Client: The target is a beta-lactamase domain protein from Euzebya: MAELDLVIERYQARLDARDIEGLLALQAPDATMMWLPVGTFTGRDAIRGALEMLFTAFPDFERTKDSMISQGNTVALEFMATGTFTGGPFDGYQPTGASGEVIGSELITVDDDGMIMSTRTYWDGMQMARELGLMPDEDSILDRGLHGALNVMTRARRVIRL

The starting binder is: SRERRRRRRERERRRLENNLELLRAVYDELQELLEEVLEKLRASAADSDDDGDDDEEEEERRAKIRIAKEIREAINIMEELIESVEREMRRVQ

Consultant: All structures and binding changes here are a model's predictions for each mutant, not measurements.

Client: Tell me whether V37I with E60V affects how the binder binds.

Consultant: It doesn't appear to, in the predictions. Binder position 37 still rests against target I160, and 60 against target L162. The more hydrophobic side chains find no new partners, and neither is kept.

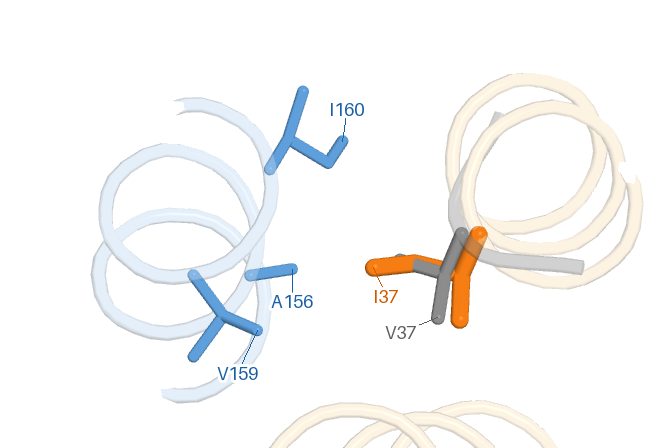
Binder V37I beside target A156, V159 and I160, with the old side chain gray, the new orange and target residues blue. Here and below, any dashes link polar atoms that lie close in one sampled model; the text counts only contacts that most of the models share.

Client: Do R14I, L23S and K40F strengthen or weaken the complex?

Consultant: They are predicted to do neither, so the starting design stays. Binder position 14 trades a hydrogen bond to target P95's backbone for packing against T96. The small S23 only grazes target L146, and F40 lets go of target I160. Binder L22 and M78 now reach L146, which may compensate.

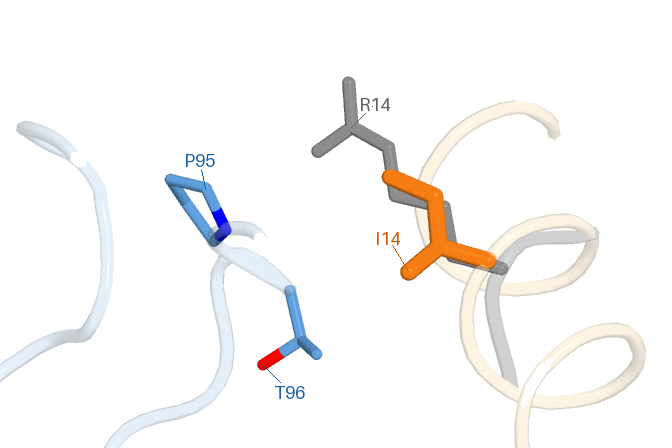
Binder R14I near target P95 and T96.

Client: True or false: L30M with V37Y makes a weaker binder.

Consultant: True, predicted binding weakens. Binder M30 adds target A149 to its M153 contact, and Y37 keeps target I160 while hydrogen-bonding to A156's backbone. However, the binder's second helix loses contacts with target R155, V159 and L162, perhaps displaced by the bulky tyrosine.

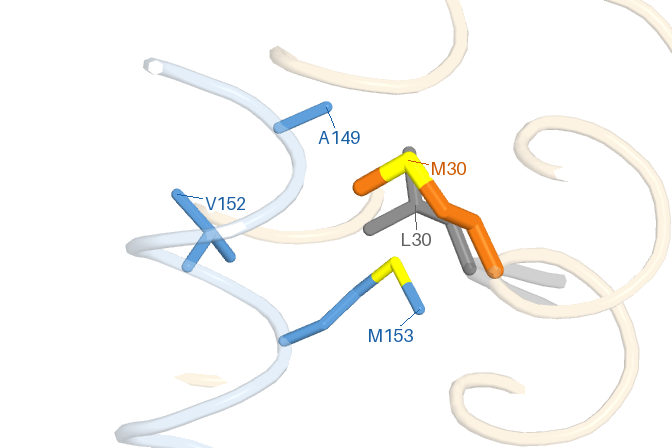
Binder L30M near target A149, V152 and M153.

Client: Which direction does affinity move with R11V and Q93N?

Consultant: Upward, the model predicts, and both mutations carry forward. Position 11, in the binder's first helix, shifts from target T96 and G97 to G97 and A98. A compact valine plausibly suits these small strand residues. Position 93 has no lasting contact either way, though the pairing leaves the credit uncertain.

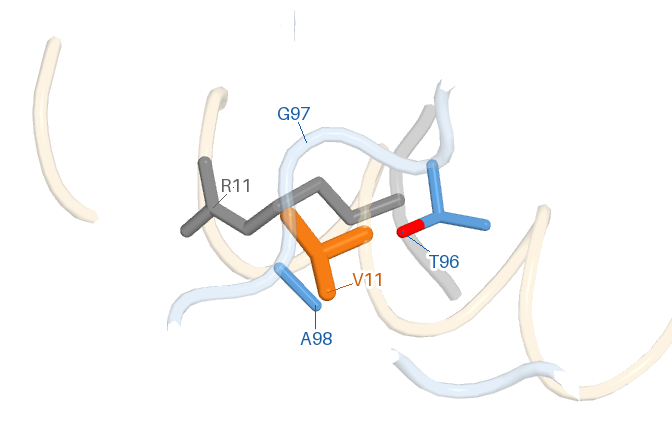
Binder R11V near target T96, G97 and A98.

Client: Is L33M with M78Y something I'd regret ordering?

Consultant: Probably; computed binding gets worse. Binder M33 extends from target M153 to A156 and R157, while Y78 adds hydrogen bonds to the backbone of target G145 and L146. Yet binder L23 and V26 lose L146, suggesting the ring fits awkwardly against the target helix.

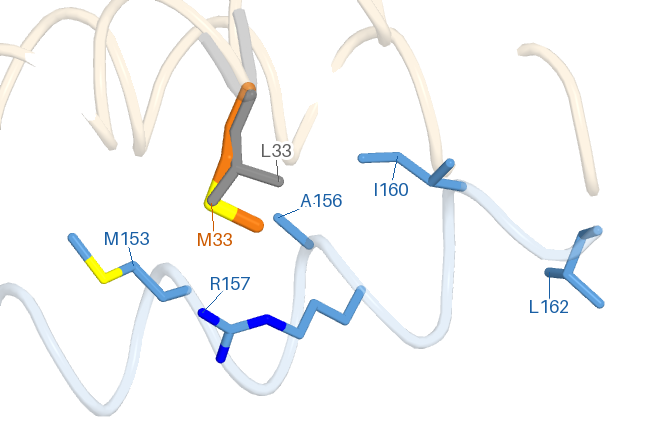
Binder L33M near target M153, A156 and R157.

Client: Is the R15Q, L22M mutant worse at binding than the best design so far?

Consultant: Yes, it's predicted to be worse. Binder position 15 still touches target G133, and M22 keeps target M135 while adding P136 and L146. These contacts don't explain the decline.

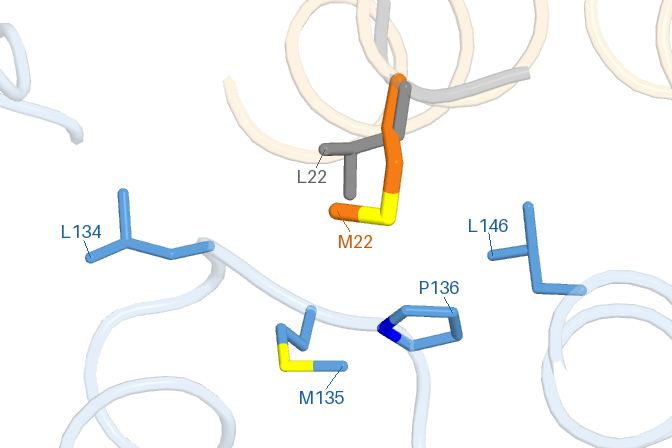
Binder L22M near target M135, P136 and L146.

Client: Tell me whether L23K, M78R and L81F affect binding.

Consultant: They seem to: predicted binding weakens sharply. The original side chains cover target L146, G145, A149 and L142, but the mutant cannot be placed reliably. Putting two positive charges against that nonpolar helix face is a likely cause.

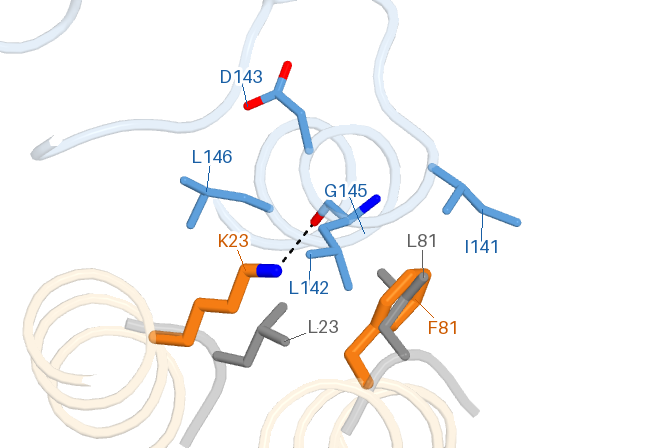
Binder L81F and L23K near target L142, G145 and L146.

Client: Do V11F and L81V strengthen or weaken the complex?

Consultant: They weaken it, as modelled. Binder F11 spreads over target T86, P95, T96 and G97 but leaves A98. The shorter V81 retains target L142, while binder M78 loses target G145. Either size change could be responsible.

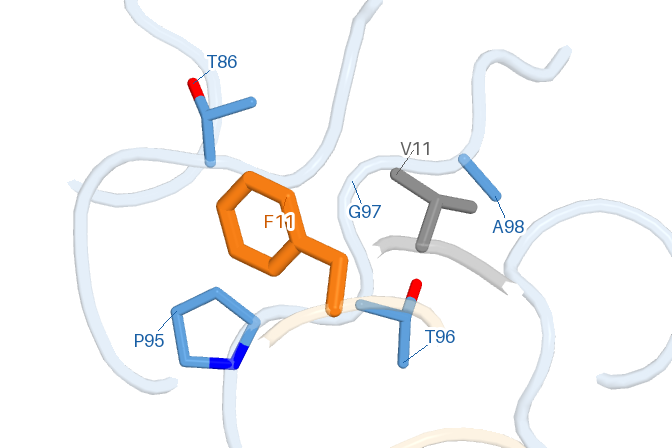
Binder V11F near target T86 and P95 through A98.

Client: True or false: L33M with E36R makes a weaker binder.

Consultant: False; predicted binding hardly shifts, and neither is kept. Binder M33 again adds target A156 and R157, and position 36 stays against target I160 despite its reversed charge. This points toward M78Y as the earlier problem.

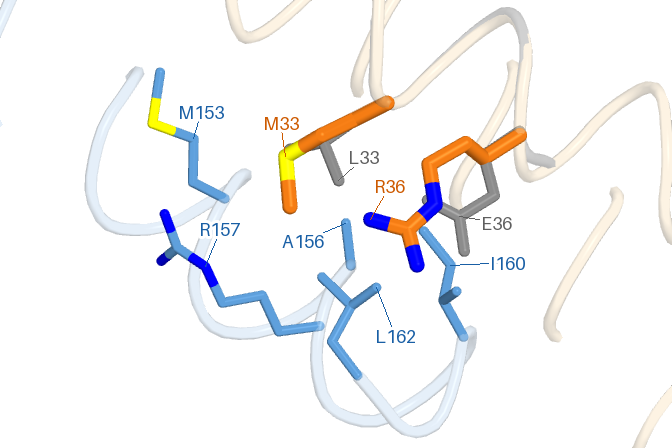
Binder L33M and E36R near target M153, A156, R157 and I160.

Client: Which way does affinity move with R14N, R15K and E36Q?

Consultant: Upward, by prediction, and all three join the best design so far. Binder position 14 moves its hydrogen bond from target P95's backbone to T96's, which may suit a short amide. Binder K15 and Q36 keep target G133 and I160 respectively, and binder L33 gains target A156. No single mutation can be credited.

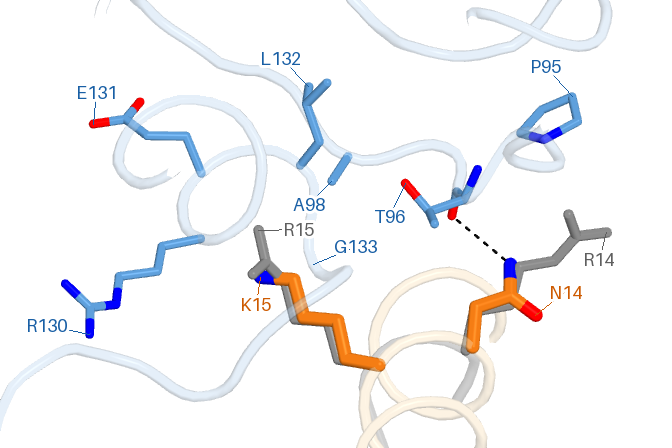
Binder R15K and R14N near target P95, T96 and G133.

Client: Would I regret ordering E21K with I67M?

Consultant: Not really; expected binding is about the same, so neither carries forward. Binder position 21 has no stable target contact with either charge. M67 lies against target R155, A156 and V159 as isoleucine does, preserving a hydrophobic fit.

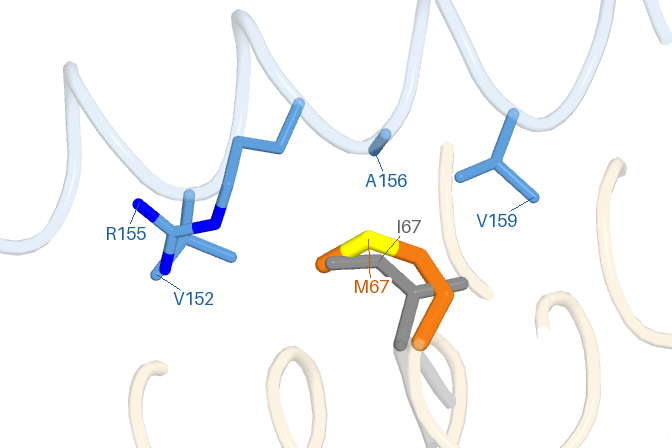
Binder I67M near target R155, A156 and V159.

Client: Does the V11D, N14M mutant bind worse than the best design so far?

Consultant: Yes, far worse in the model. Binder D11 scarcely reaches target G97 and A98, and M14 touches target T96 without the hydrogen bond. Charge replaces a nonpolar contact just as a neighboring polar anchor disappears, and both may hurt.

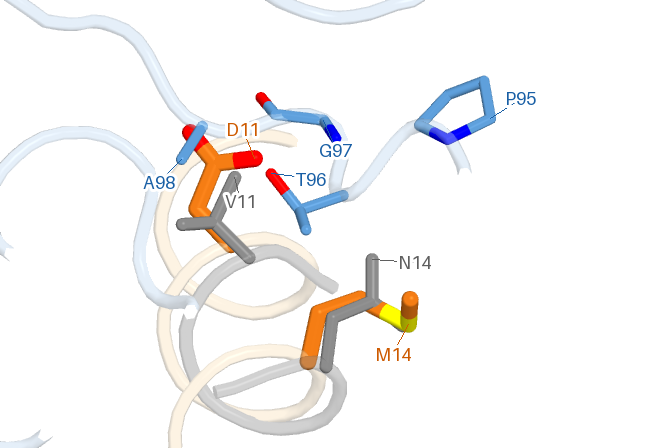
Binder V11D and N14M near target T96, G97 and A98.

Client: Tell me whether N19M with L22H affects binding.

Consultant: It seems to: predicted binding falls steeply. Binder M19 retains target P136 and L142, and H22 keeps target M135 while hydrogen-bonding to L134's backbone. The contacts offer no clear cause, though burying a polar ring in place of leucine could be costly.

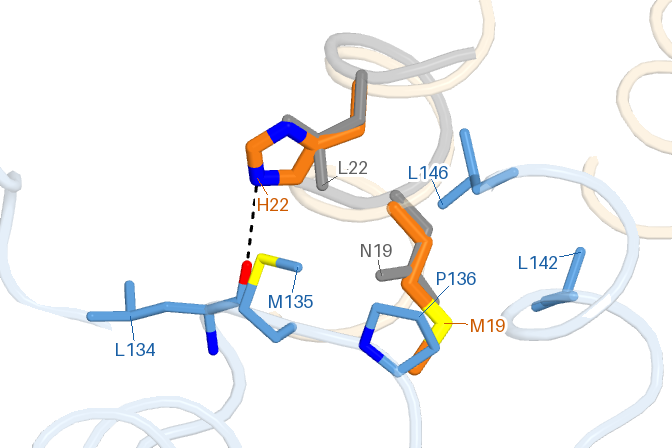
Binder N19M and L22H near target L134, M135, P136 and L142.

Client: Do V26F and L30M strengthen or weaken the complex?

Consultant: Neither, by prediction, so they are left behind. Binder F26 reaches beyond target L146 to A149, L150 and M153, and M30 adds target A149. This nonpolar stretch apparently accepts extra bulk without rewarding it.

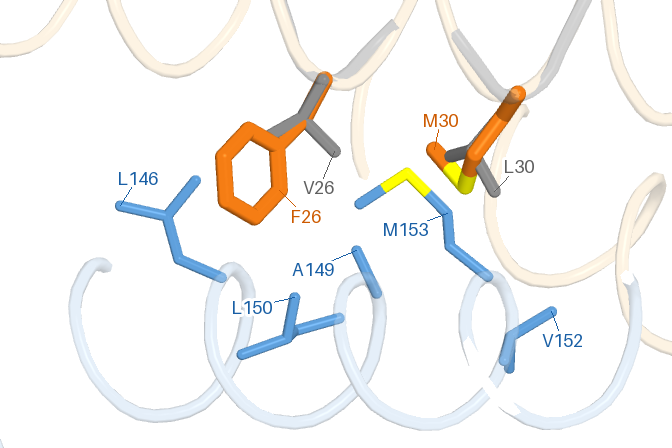
Binder V26F and L30M near target L146, A149, L150 and M153.

Client: True or false: N19H with V37A makes a weaker binder.

Consultant: False, it's predicted to bind more strongly, and both are kept. Binder H19 retains target P136 and L142, and adds packing and a backbone hydrogen bond at M135, a dual role that suits histidine's polar ring. A37 still touches target I160, which binder L33 now reaches too, perhaps because alanine leaves room. Either mutation may drive the gain.

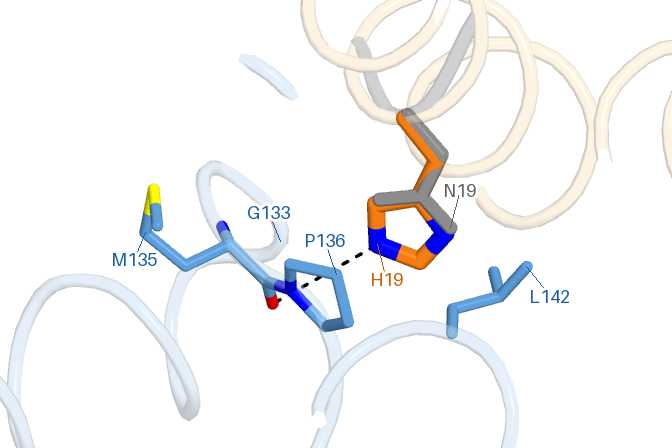
Binder N19H near target M135, P136 and L142.

Client: Which direction does affinity move with N18A and I67K?

Consultant: Far downward, the model predicts. Binder A18 loses asparagine's hydrogen bond to target G133's backbone and only brushes L134. K67 keeps target A156 but gives up R155 and V159, possibly because its charge is unwelcome beside that arginine. The two effects can't be separated.

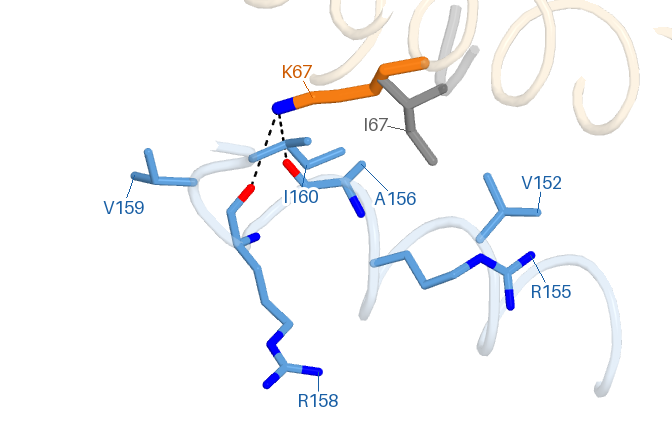
Binder I67K near target R155, A156 and V159.

Client: Which design is best overall?

Consultant: The one carrying R11V, R14N, R15K, N19H, E36Q, V37A and Q93N, predicted to bind far better than the start, with a confidently modelled interface: SRERRRRRREVERNKLENHLELLRAVYDELQELLEQALEKLRASAADSDDDGDDDEEEEERRAKIRIAKEIREAINIMEELIESVEREMRRVN

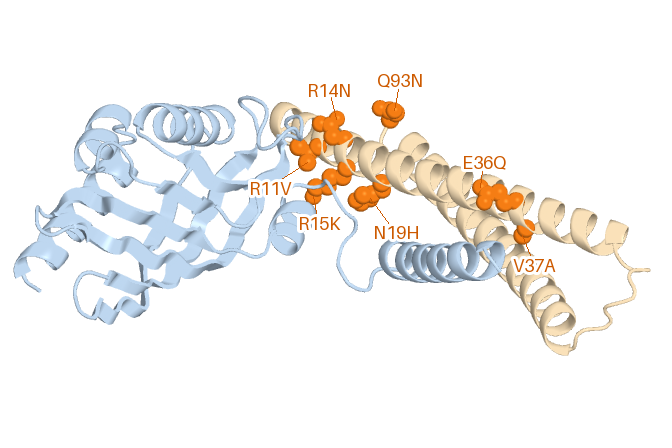
The final complex, with the target pale blue, the binder pale orange and mutated side chains as orange spheres.

Client: What does this target want from a binder?

Consultant: The predictions favor a hydrophobic face along the target helix from L142 to I160, supplied by binder positions 23, 26, 30, 33 and 37 on one helix and 67, 71, 74, 78, 81 and 85 on the other. Binder E29 and E70 flank it with salt bridges to target R157 and R155.

Against the target's strand and loops, they favor a compact nonpolar residue at binder position 11, leucine at 22, and side chains that hydrogen-bond to the target backbone at 14, 18 and 19.

Though the evidence comes from combined mutations, they argue against charge at binder positions 11, 23, 67 and 78, and against large rings at 11, 37 and 78. Extra contacts alone are no assurance of better predicted binding.